The target is a response regulatory domain-containing protein from Desulfobacteraceae, possibly just one domain of it, and the binder is a nanobody. All structures and binding effects here are computed estimates, and none has been tested experimentally.

Target: MCRSFLVVDDSKSMRSAIKRTILRAGFDDLKIFEAKDGKEALCLIESTPIDLIITDYNMPEMDGFEFITILKGKRDYKDIPVLLMTGEINEDKLEKFKNIGVNVHIKKDIKPEEIKPILSFTLNKFE

Starting design: QVQLQESGGGLVQAGGSLRLSCAASGNTLGIYIYGWYRQAPGKEREFVAAINSRGRTLYADSVKGRFTISRDNAKNTVYLQMNSLKPEDTAVYYCASLDNGYWGQGTQVTVSS

Backbone model:
């Protein structure tokens, strides 16, 4: 019943905004963890069970594509659902992520009523 | 880019039925989640129903048992069958591609008592 989400973005203000949006969508018993880049995210995932990842593409140190590519190569974590968070629609970028199994993206200004069904389908995919 | 066009709205008496359609055009490959939303005058837009690429559905509590969402992937079209309509269902209904953030222009549904 308790769910753990990980938000990965180099902007603290953006992480705060998406956390508020997720909380306003009305999921009970939710913990939201944060990481500022892919390296920090990988370290956190090793010590903390994560049910869903929301990640930006453009991050210092380790960007979102490199992060998810590494994650998908690890047996224990390859099936964690991933949502791409982007500030713009870029077909080439989306295709790169699609090729490594990330098929769903959200805009950074998404509203609570819009993100709720996306998160609901993603969390209930195998339940 | 994707364009969404709703149709099938209109005036109907309470207890009646309507079927809304939403045709998607443009680069529709990879659309995984369609949704229907509605907005009554002076109210915020609210969730009605959603369907994913595998046919799983979600409904708002206010429409469960009365509305059915479906999709025809070959036609790139999503439908909303609305039965047992009530005056409180009166709203502009919007189709959306939720995982891509595209929205239609809306279609008016008016349910008279």
């Amino acid at each position: 019943m308790c769910r753990s989400f990980l938000v990965v973005d180099d902007s603290k203000s953006m992480r705060s905004a998406i956390k508020r949006t997720i909380l306003r969508a009305g999921f009970d018993d939710l913990k939201i963890f944060e990481a500022k880049d892919g390296k920090e995210a990988l370290c956190l995932i090793e010590s903390t069970p994560i049910d869903l990842i929301i990640t930006d593409y453009n991050m210092p140190e380790m960007d979102g594509f490199e992060f998810i590519t590494i994650l998908k190569g690890k047996r224990d974590y390859k099936d964690i659902p991933v949502l791409l968070m982007t500030g713009e629609i870029n077909e080439d970028k989306l295709e790169k992520f699609k090729n490594i199994g990330v098929n769903v993206h959200i805009k950074k200004d998404i509203k609570p009523e819009e993100i709720k069904p996306i998160l609901s389908f993603t969390l209930n995919k195998f339940e | 880019q994707v364009q969404l066009q709703e149709s099938g709205g209109g005036l109907v008496q309470a207890g009646g039925s309507l079927r809304l359609s939403c045709a998607a055009s443009g680069n529709t490959l990879g659309i995984y989640i369609y949704g229907w939303y509605r907005q009554a005058p002076g109210k915020e837009r609210e969730f009605v129903a959603a369907i994913n690429s595998r046919g799983r559905t979600l409904y708002a509590d206010s429409v469960k048992g009365r509305f059915t969402i479906s999709r025809d992937n070959a036609k790139n079209t999503v439908y909303l069958q609305m039965n047992s309509l009530k005056p409180e269902d009166t709203a502009v209904y919007y189709c959306a591609s939720l995982d891509n953030g595209y929205w239609g222009q809306g279609t008016q549904v008016t349910v008279s008592s």

Numbering runs sequentially along each chain, not by an antibody scheme. The nanobody sits against a helical stretch of the target. Its Ile33, Ala50, Asn52, Arg56 and Leu58 surround target Phe121, while Phe47, Leu58 and Leu98 cover Pro117, and Ile33 and Leu98 reach Ile118. In the framework, Tyr37 hydrogen-bonds to the backbone of target Glu113, and Arg45 forms a salt bridge with Glu114. Off the helix, CDR1 Tyr32 meets target Asn103, and CDR3 meets His105 and Ile89. This design is the first reference, and each trial is compared with the best design so far.

## Trial 1: T57Y

The T57Y variant versus the reference: they are predicted to bind about the same. CDR2 Thr57 only grazes target Phe121, and tyrosine does no more. The added ring finds no new partner, and Thr57 stays.

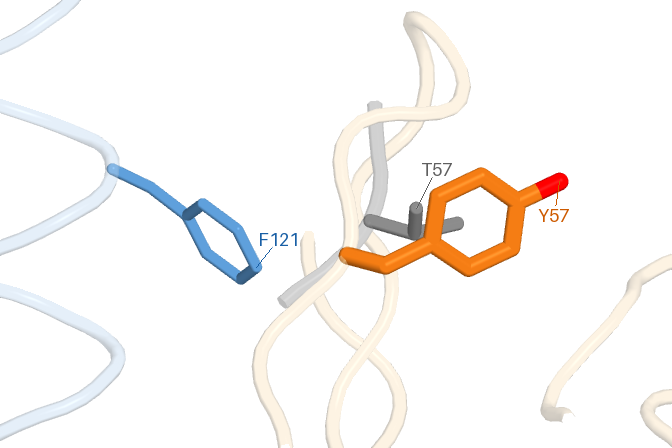
T57Y near target Phe121, with the old side chain gray, the new one orange and target residues blue. The close-ups each come from a single predicted structure, whose polar contacts are dashed; the text follows the consensus of the predictions, so the two can differ.

## Trial 2: N100K and Y102W

Given N100K and Y102W, the model expects greatly diminished binding. In the reference, CDR3 Asn100 hydrogen-bonds to and rests against target His105, while Tyr102 contacts Ile89. The variant has no reliable pose, so its contacts cannot be read. The added charge or the larger ring could be responsible, and neither is kept.

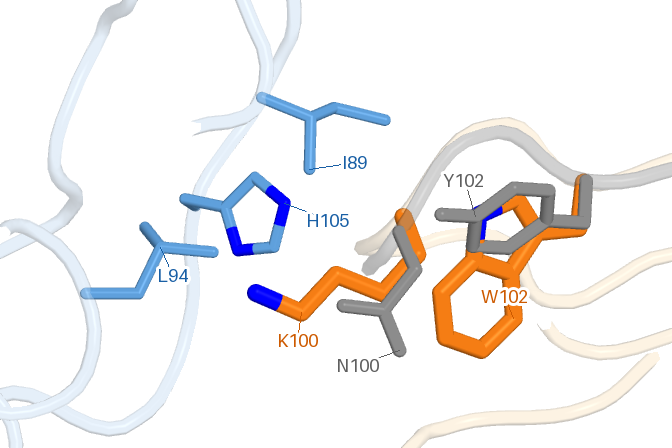
N100K and Y102W laid onto the reference pose, with target Ile89, Leu94 and His105.

## Trial 3: I33M and L58S

For binding to the target, I33M with L58S is predicted to be very harmful. CDR1 Ile33 lies against target Ile118 and Phe121, and CDR2 Leu58 against Pro117 and Phe121. The variant cannot be placed with confidence. Exchanging these branched side chains for a flexible one and a small polar one may loosen the hydrophobic cover of the helix. Both are dropped.

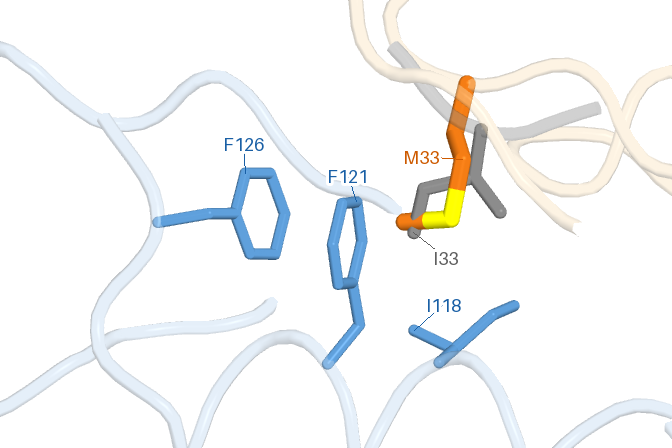
I33M with target Ile118, Phe121 and Phe126.

## Trial 4: A50M and D99L

Against the reference, the A50M and D99L variant is predicted to bind far more weakly. CDR2 Ala50 touches target Phe121, and the backbone of CDR3 Asp99 hydrogen-bonds to His105. No dependable pose emerges. Methionine may crowd a space that suits a methyl group, but leucine could equally disturb CDR3. The reference stands.

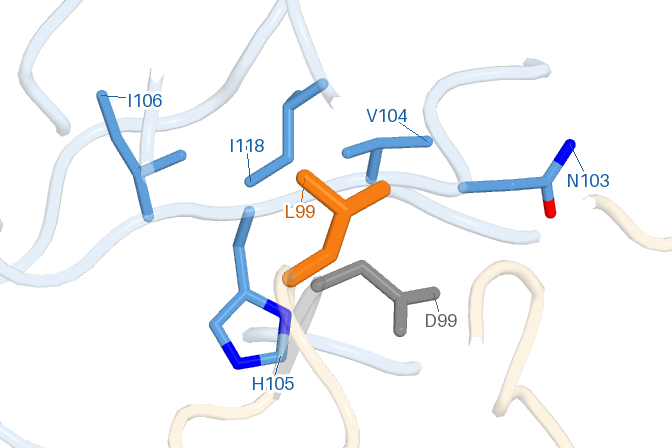
D99L laid onto the reference pose, beside target Asn103 to Ile106 and Ile118.

## Trial 5: N52Y and N100E

With N52Y and N100E, the model expects much poorer binding. The mutations put a bulky ring at the CDR2 contact with target Phe121 and a negative charge at the CDR3 contact with His105. The resulting pose is too uncertain to show which matters, and both asparagines stay.

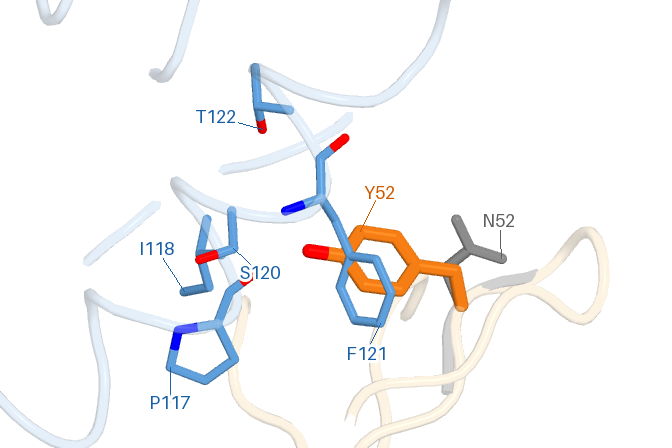
N52Y laid onto the reference pose, with target Pro117, Ile118 and Ser120 to Thr122.

## Trial 6: Y32F and A50R

Y32F with A50R is predicted to do severe harm to binding. Phenylalanine lacks the hydroxyl of Tyr32, which hydrogen-bonds to target Asn103, and arginine brings length and charge beside Phe121. No trustworthy pose results, and the pair is discarded. Both enlargements of Ala50 fit the idea of limited room, although neither is tested alone.

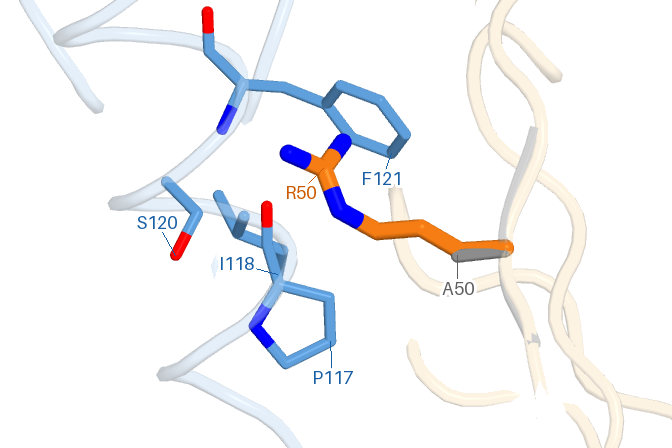
A50R laid onto the reference pose, with target Pro117, Ile118, Ser120 and Phe121.

## Trial 7: N52I and L58M

The N52I and L58M variant versus the reference: predicted binding is far weaker. Asn52 and Leu58 both lean on target Phe121, and Leu58 also on Pro117. The replacements are hydrophobic, yet the variant finds no convincing placement, suggesting that shape matters here as well as greasiness. Neither is carried forward.

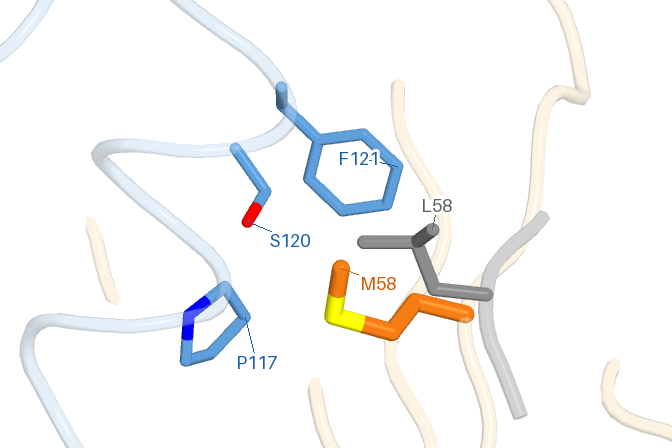
L58M with target Pro117, Ser120 and Phe121.

## Trial 8: R56N and D99S

Given R56N and D99S, the model expects improved binding. CDR2 Arg56 contacts target Phe121 and hydrogen-bonds to the backbone of Asn124. Asn56 gives up that bond but lies against both Phe121 and Phe126. Ser99 retains the backbone hydrogen bond to target His105. Shorter, neutral side chains may fit these sites more easily, though the credit cannot be divided. This variant becomes the reference.

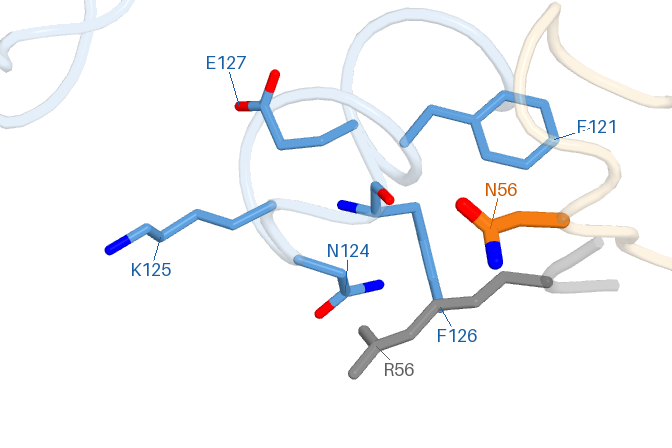
R56N with target Phe121 and Asn124 to Glu127.

## Trial 9: N27S and L98F

For binding, N27S with L98F is predicted to be strongly detrimental. In the reference, CDR1 Asn27 touches and hydrogen-bonds to target Glu91, whereas serine makes no lasting contact. CDR3 Phe98 keeps leucine's contacts with target Pro117 and Ile118 but loses Glu114.

Binder Ser99 trades its bond to His105 for a main-chain bond with target Lys107, and Trp103 gains a hydrogen bond to Glu114. These new bonds apparently do not compensate, and both mutations are dropped.

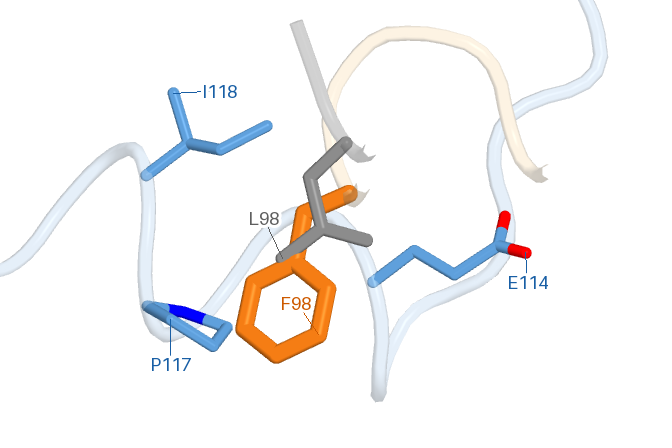
L98F with target Glu114, Pro117 and Ile118.

## Trial 10: R54A

The R54A variant and the reference are predicted to bind about equally. CDR2 Arg54 only brushes target Phe126 and Glu127. Alanine loses even that, while binder Leu58 picks up Phe126. The arginine seems to contribute little, but removing it brings no clear gain, so it remains.

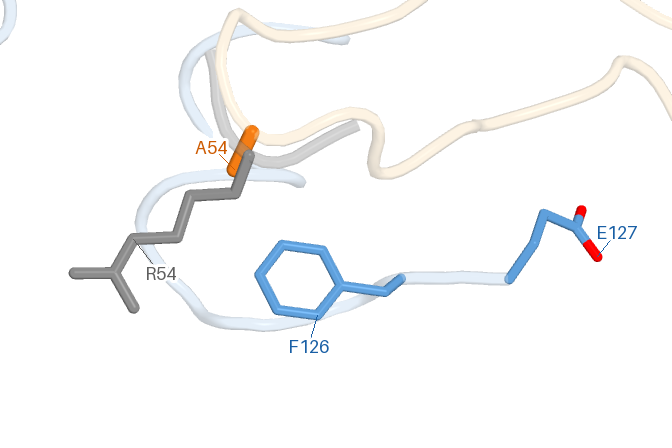
R54A near target Phe126 and Glu127.

## Trial 11: N100I

With N100I, the model expects stronger binding. In the current reference, Asn100 only skims target His105 and Lys107. Isoleucine instead settles against Leu94 on a neighboring helix. Binder Ser99 loses a backbone hydrogen bond to His105, although a main-chain link between the two is present in the new design.

A loosely engaged polar group becomes a hydrophobic contact, which plausibly explains the gain and fits the poor showing of the pairs containing lysine or glutamate here. N100I joins the reference.

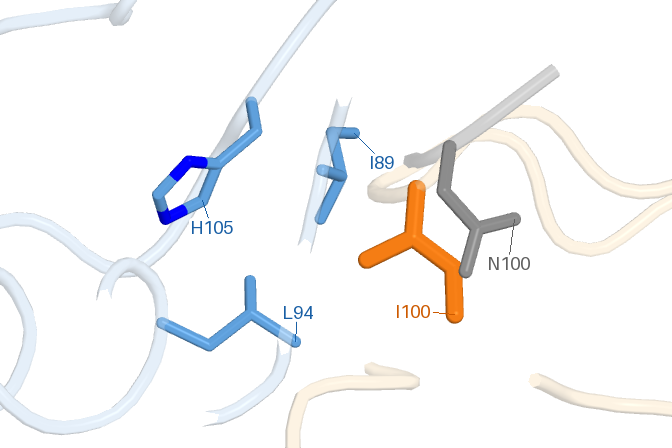
N100I with target Ile89, Leu94 and His105.

## Trial 12: N27S and N52L

N27S with N52L is predicted to damage binding badly. Ser27 loses the hydrogen bond to target Glu91 and hardly reaches it, while Leu52 contacts Phe121 as asparagine does. Binder Leu29 gains target Leu94, but the Tyr32 bond to Asn103 and the Ser99 main-chain bond to His105 disappear. The weakened polar network may be the cause, though it cannot be assigned to one mutation. Neither is kept.

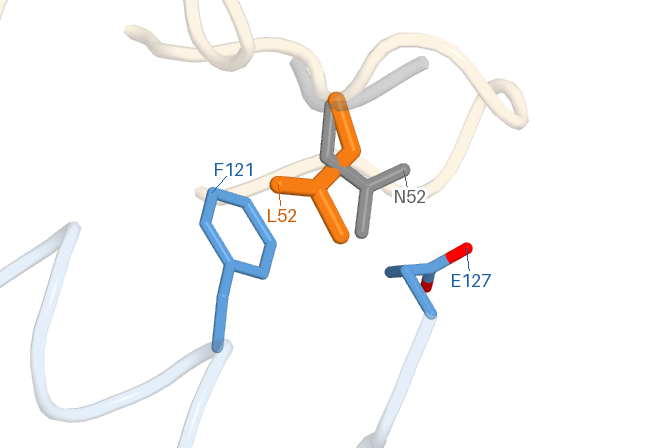
N52L with target Phe121 and Glu127.

## Trial 13: I51Y and L98P

Compared with the reference, the I51Y and L98P variant is predicted to bind far more weakly. CDR2 Ile51 has only marginal contact with target Phe121, whereas Leu98 covers Pro117 and Ile118. The variant has no credible pose. Proline could shrink that cover and distort CDR3, and tyrosine could disrupt the nanobody's own packing. The reference is unchanged.

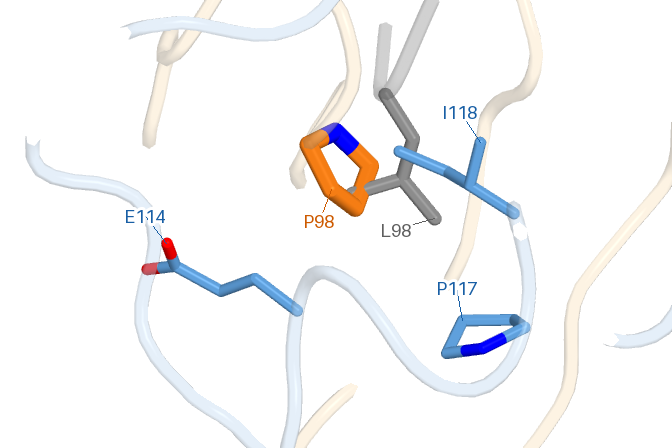
L98P with target Glu114, Pro117 and Ile118.

## Trial 14: L58V

Given L58V, the model expects sharply reduced binding. Leu58 spans target Pro117, Phe121 and Phe126, and the shorter valine reaches only Pro117 and Phe121. This single mutation shows how sensitive the position is. Together with the serine and methionine variants, it suggests that both the reach and the shape of leucine matter. Leu58 stays.

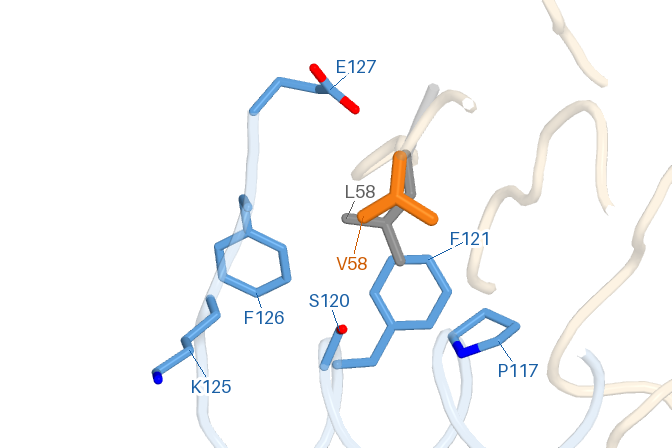
L58V with target Pro117, Ser120, Phe121 and Lys125 to Glu127.

## Trial 15: G30S and Y34M

For binding, G30S with Y34M is predicted to be highly beneficial. Gly30 scarcely meets target Asn103, Tyr34 has no persistent target contact, and neither replacement has one.

The changes appear elsewhere in CDR1. Binder Asn27 gains contact with target Leu94, Thr28 hydrogen-bonds to Lys98, and Leu29 rests on Asn103, while Tyr32 loses its hydrogen bond to Asn103. The mutations probably reshape the loop so that its other residues fit better, though their separate roles are unknown. Both enter the reference.

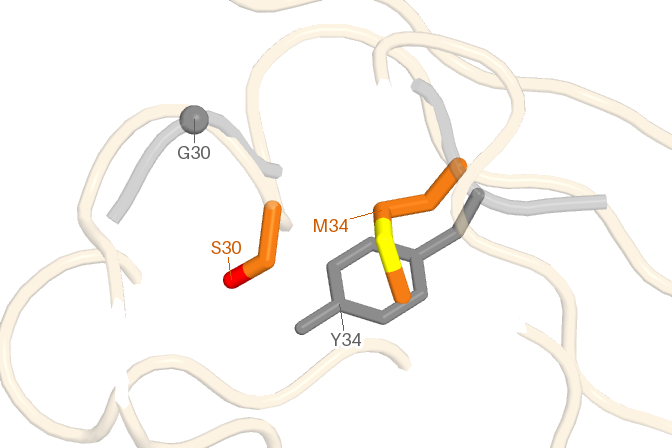
G30S and Y34M, with no target residue close enough to be drawn.

## Trial 16: Y32H and N56R

The Y32H and N56R variant versus the reference: predicted binding is weaker. Tyr32 lies across target Asn103 and Val104, and the smaller histidine keeps only Asn103. The restored Arg56 contacts Phe121 just as asparagine does. The lost Val104 contact is the visible difference, but a cost from arginine would also fit trial 8. Neither is retained.

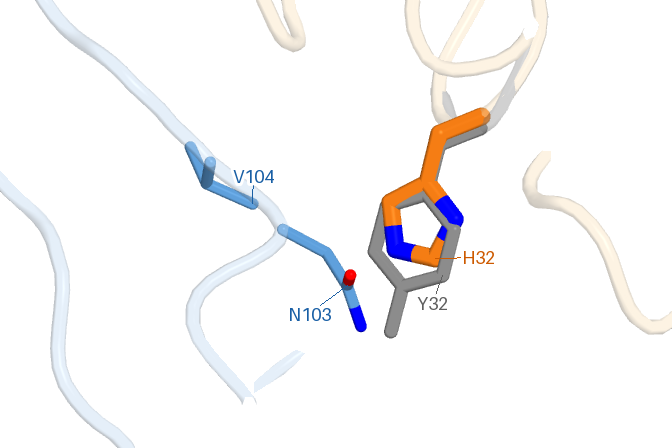
Y32H with target Asn103 and Val104.

## Trial 17: S99E

With S99E, the model expects much weaker binding. Ser99 pairs with target His105 through their main chains. Glutamate instead presses against His105 and Ile118, and the whole pose shifts. Binder Arg45 gains a salt bridge with target Glu113, and Asn52 and Asn56 engage Phe126, but CDR1 loses its contacts with Leu94 and Lys98.

Since the starting aspartate keeps a backbone bond to His105, bulk seems a likelier problem than charge alone, consistent with the leucine variant. Ser99 stays.

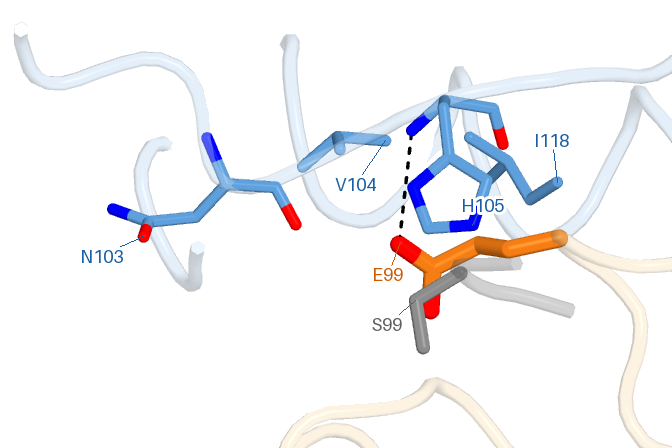
S99E with target Asn103, Val104, His105 and Ile118.

## The resulting design

The best design is the trial 15 variant, carrying G30S, Y34M, R56N, D99S and N100I. It is predicted to bind far better than the start, with a confidently modeled interface.

Final design: QVQLQESGGGLVQAGGSLRLSCAASGNTLSIYIMGWYRQAPGKEREFVAAINSRGNTLYADSVKGRFTISRDNAKNTVYLQMNSLKPEDTAVYYCASLSIGYWGQGTQVTVSS

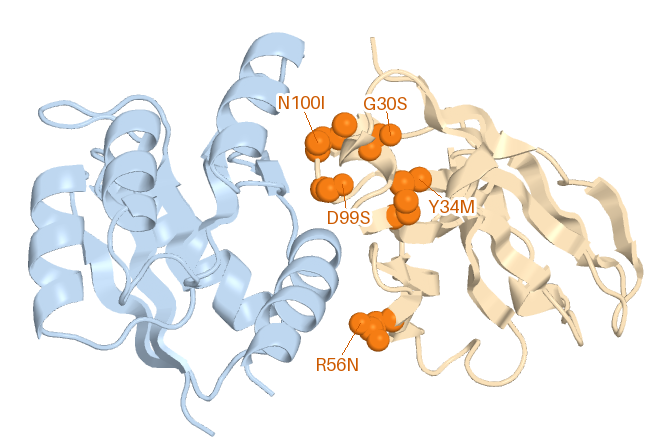
The final complex, with the target pale blue, the binder pale orange and side chains that differ from the start as orange spheres.

## What this target wants from a binder

The predictions favor a closely fitted, largely hydrophobic cover over target Pro117, Ile118 and Phe121. Binder Ile33, Phe47, Ala50, Leu58 and Leu98 supply it, with asparagines at 52 and 56 alongside. Leucine at 58 has the most direct support. Framework Tyr37, Arg45 and Trp103 meet the acidic Glu113 and Glu114, though they are never varied.

In CDR3, the predictions favor a small residue at 99 whose backbone can pair with target His105, and a hydrophobic one at 100 against Leu94, with Tyr102 still on Ile89. In CDR1, they favor Tyr32 over target Asn103 and Val104, and a loop that brings Asn27, Thr28 and Leu29 onto Leu94 and Lys98, as it does with Ser30 and Met34 together.

The clearest things to avoid are valine at 58 and glutamate at 99. Enlarging Ala50 or replacing Asn27, Asn52 or Leu98 also looks unfavorable, but only on the evidence of paired mutations. The peripheral changes tried at 54 and 57 make little predicted difference.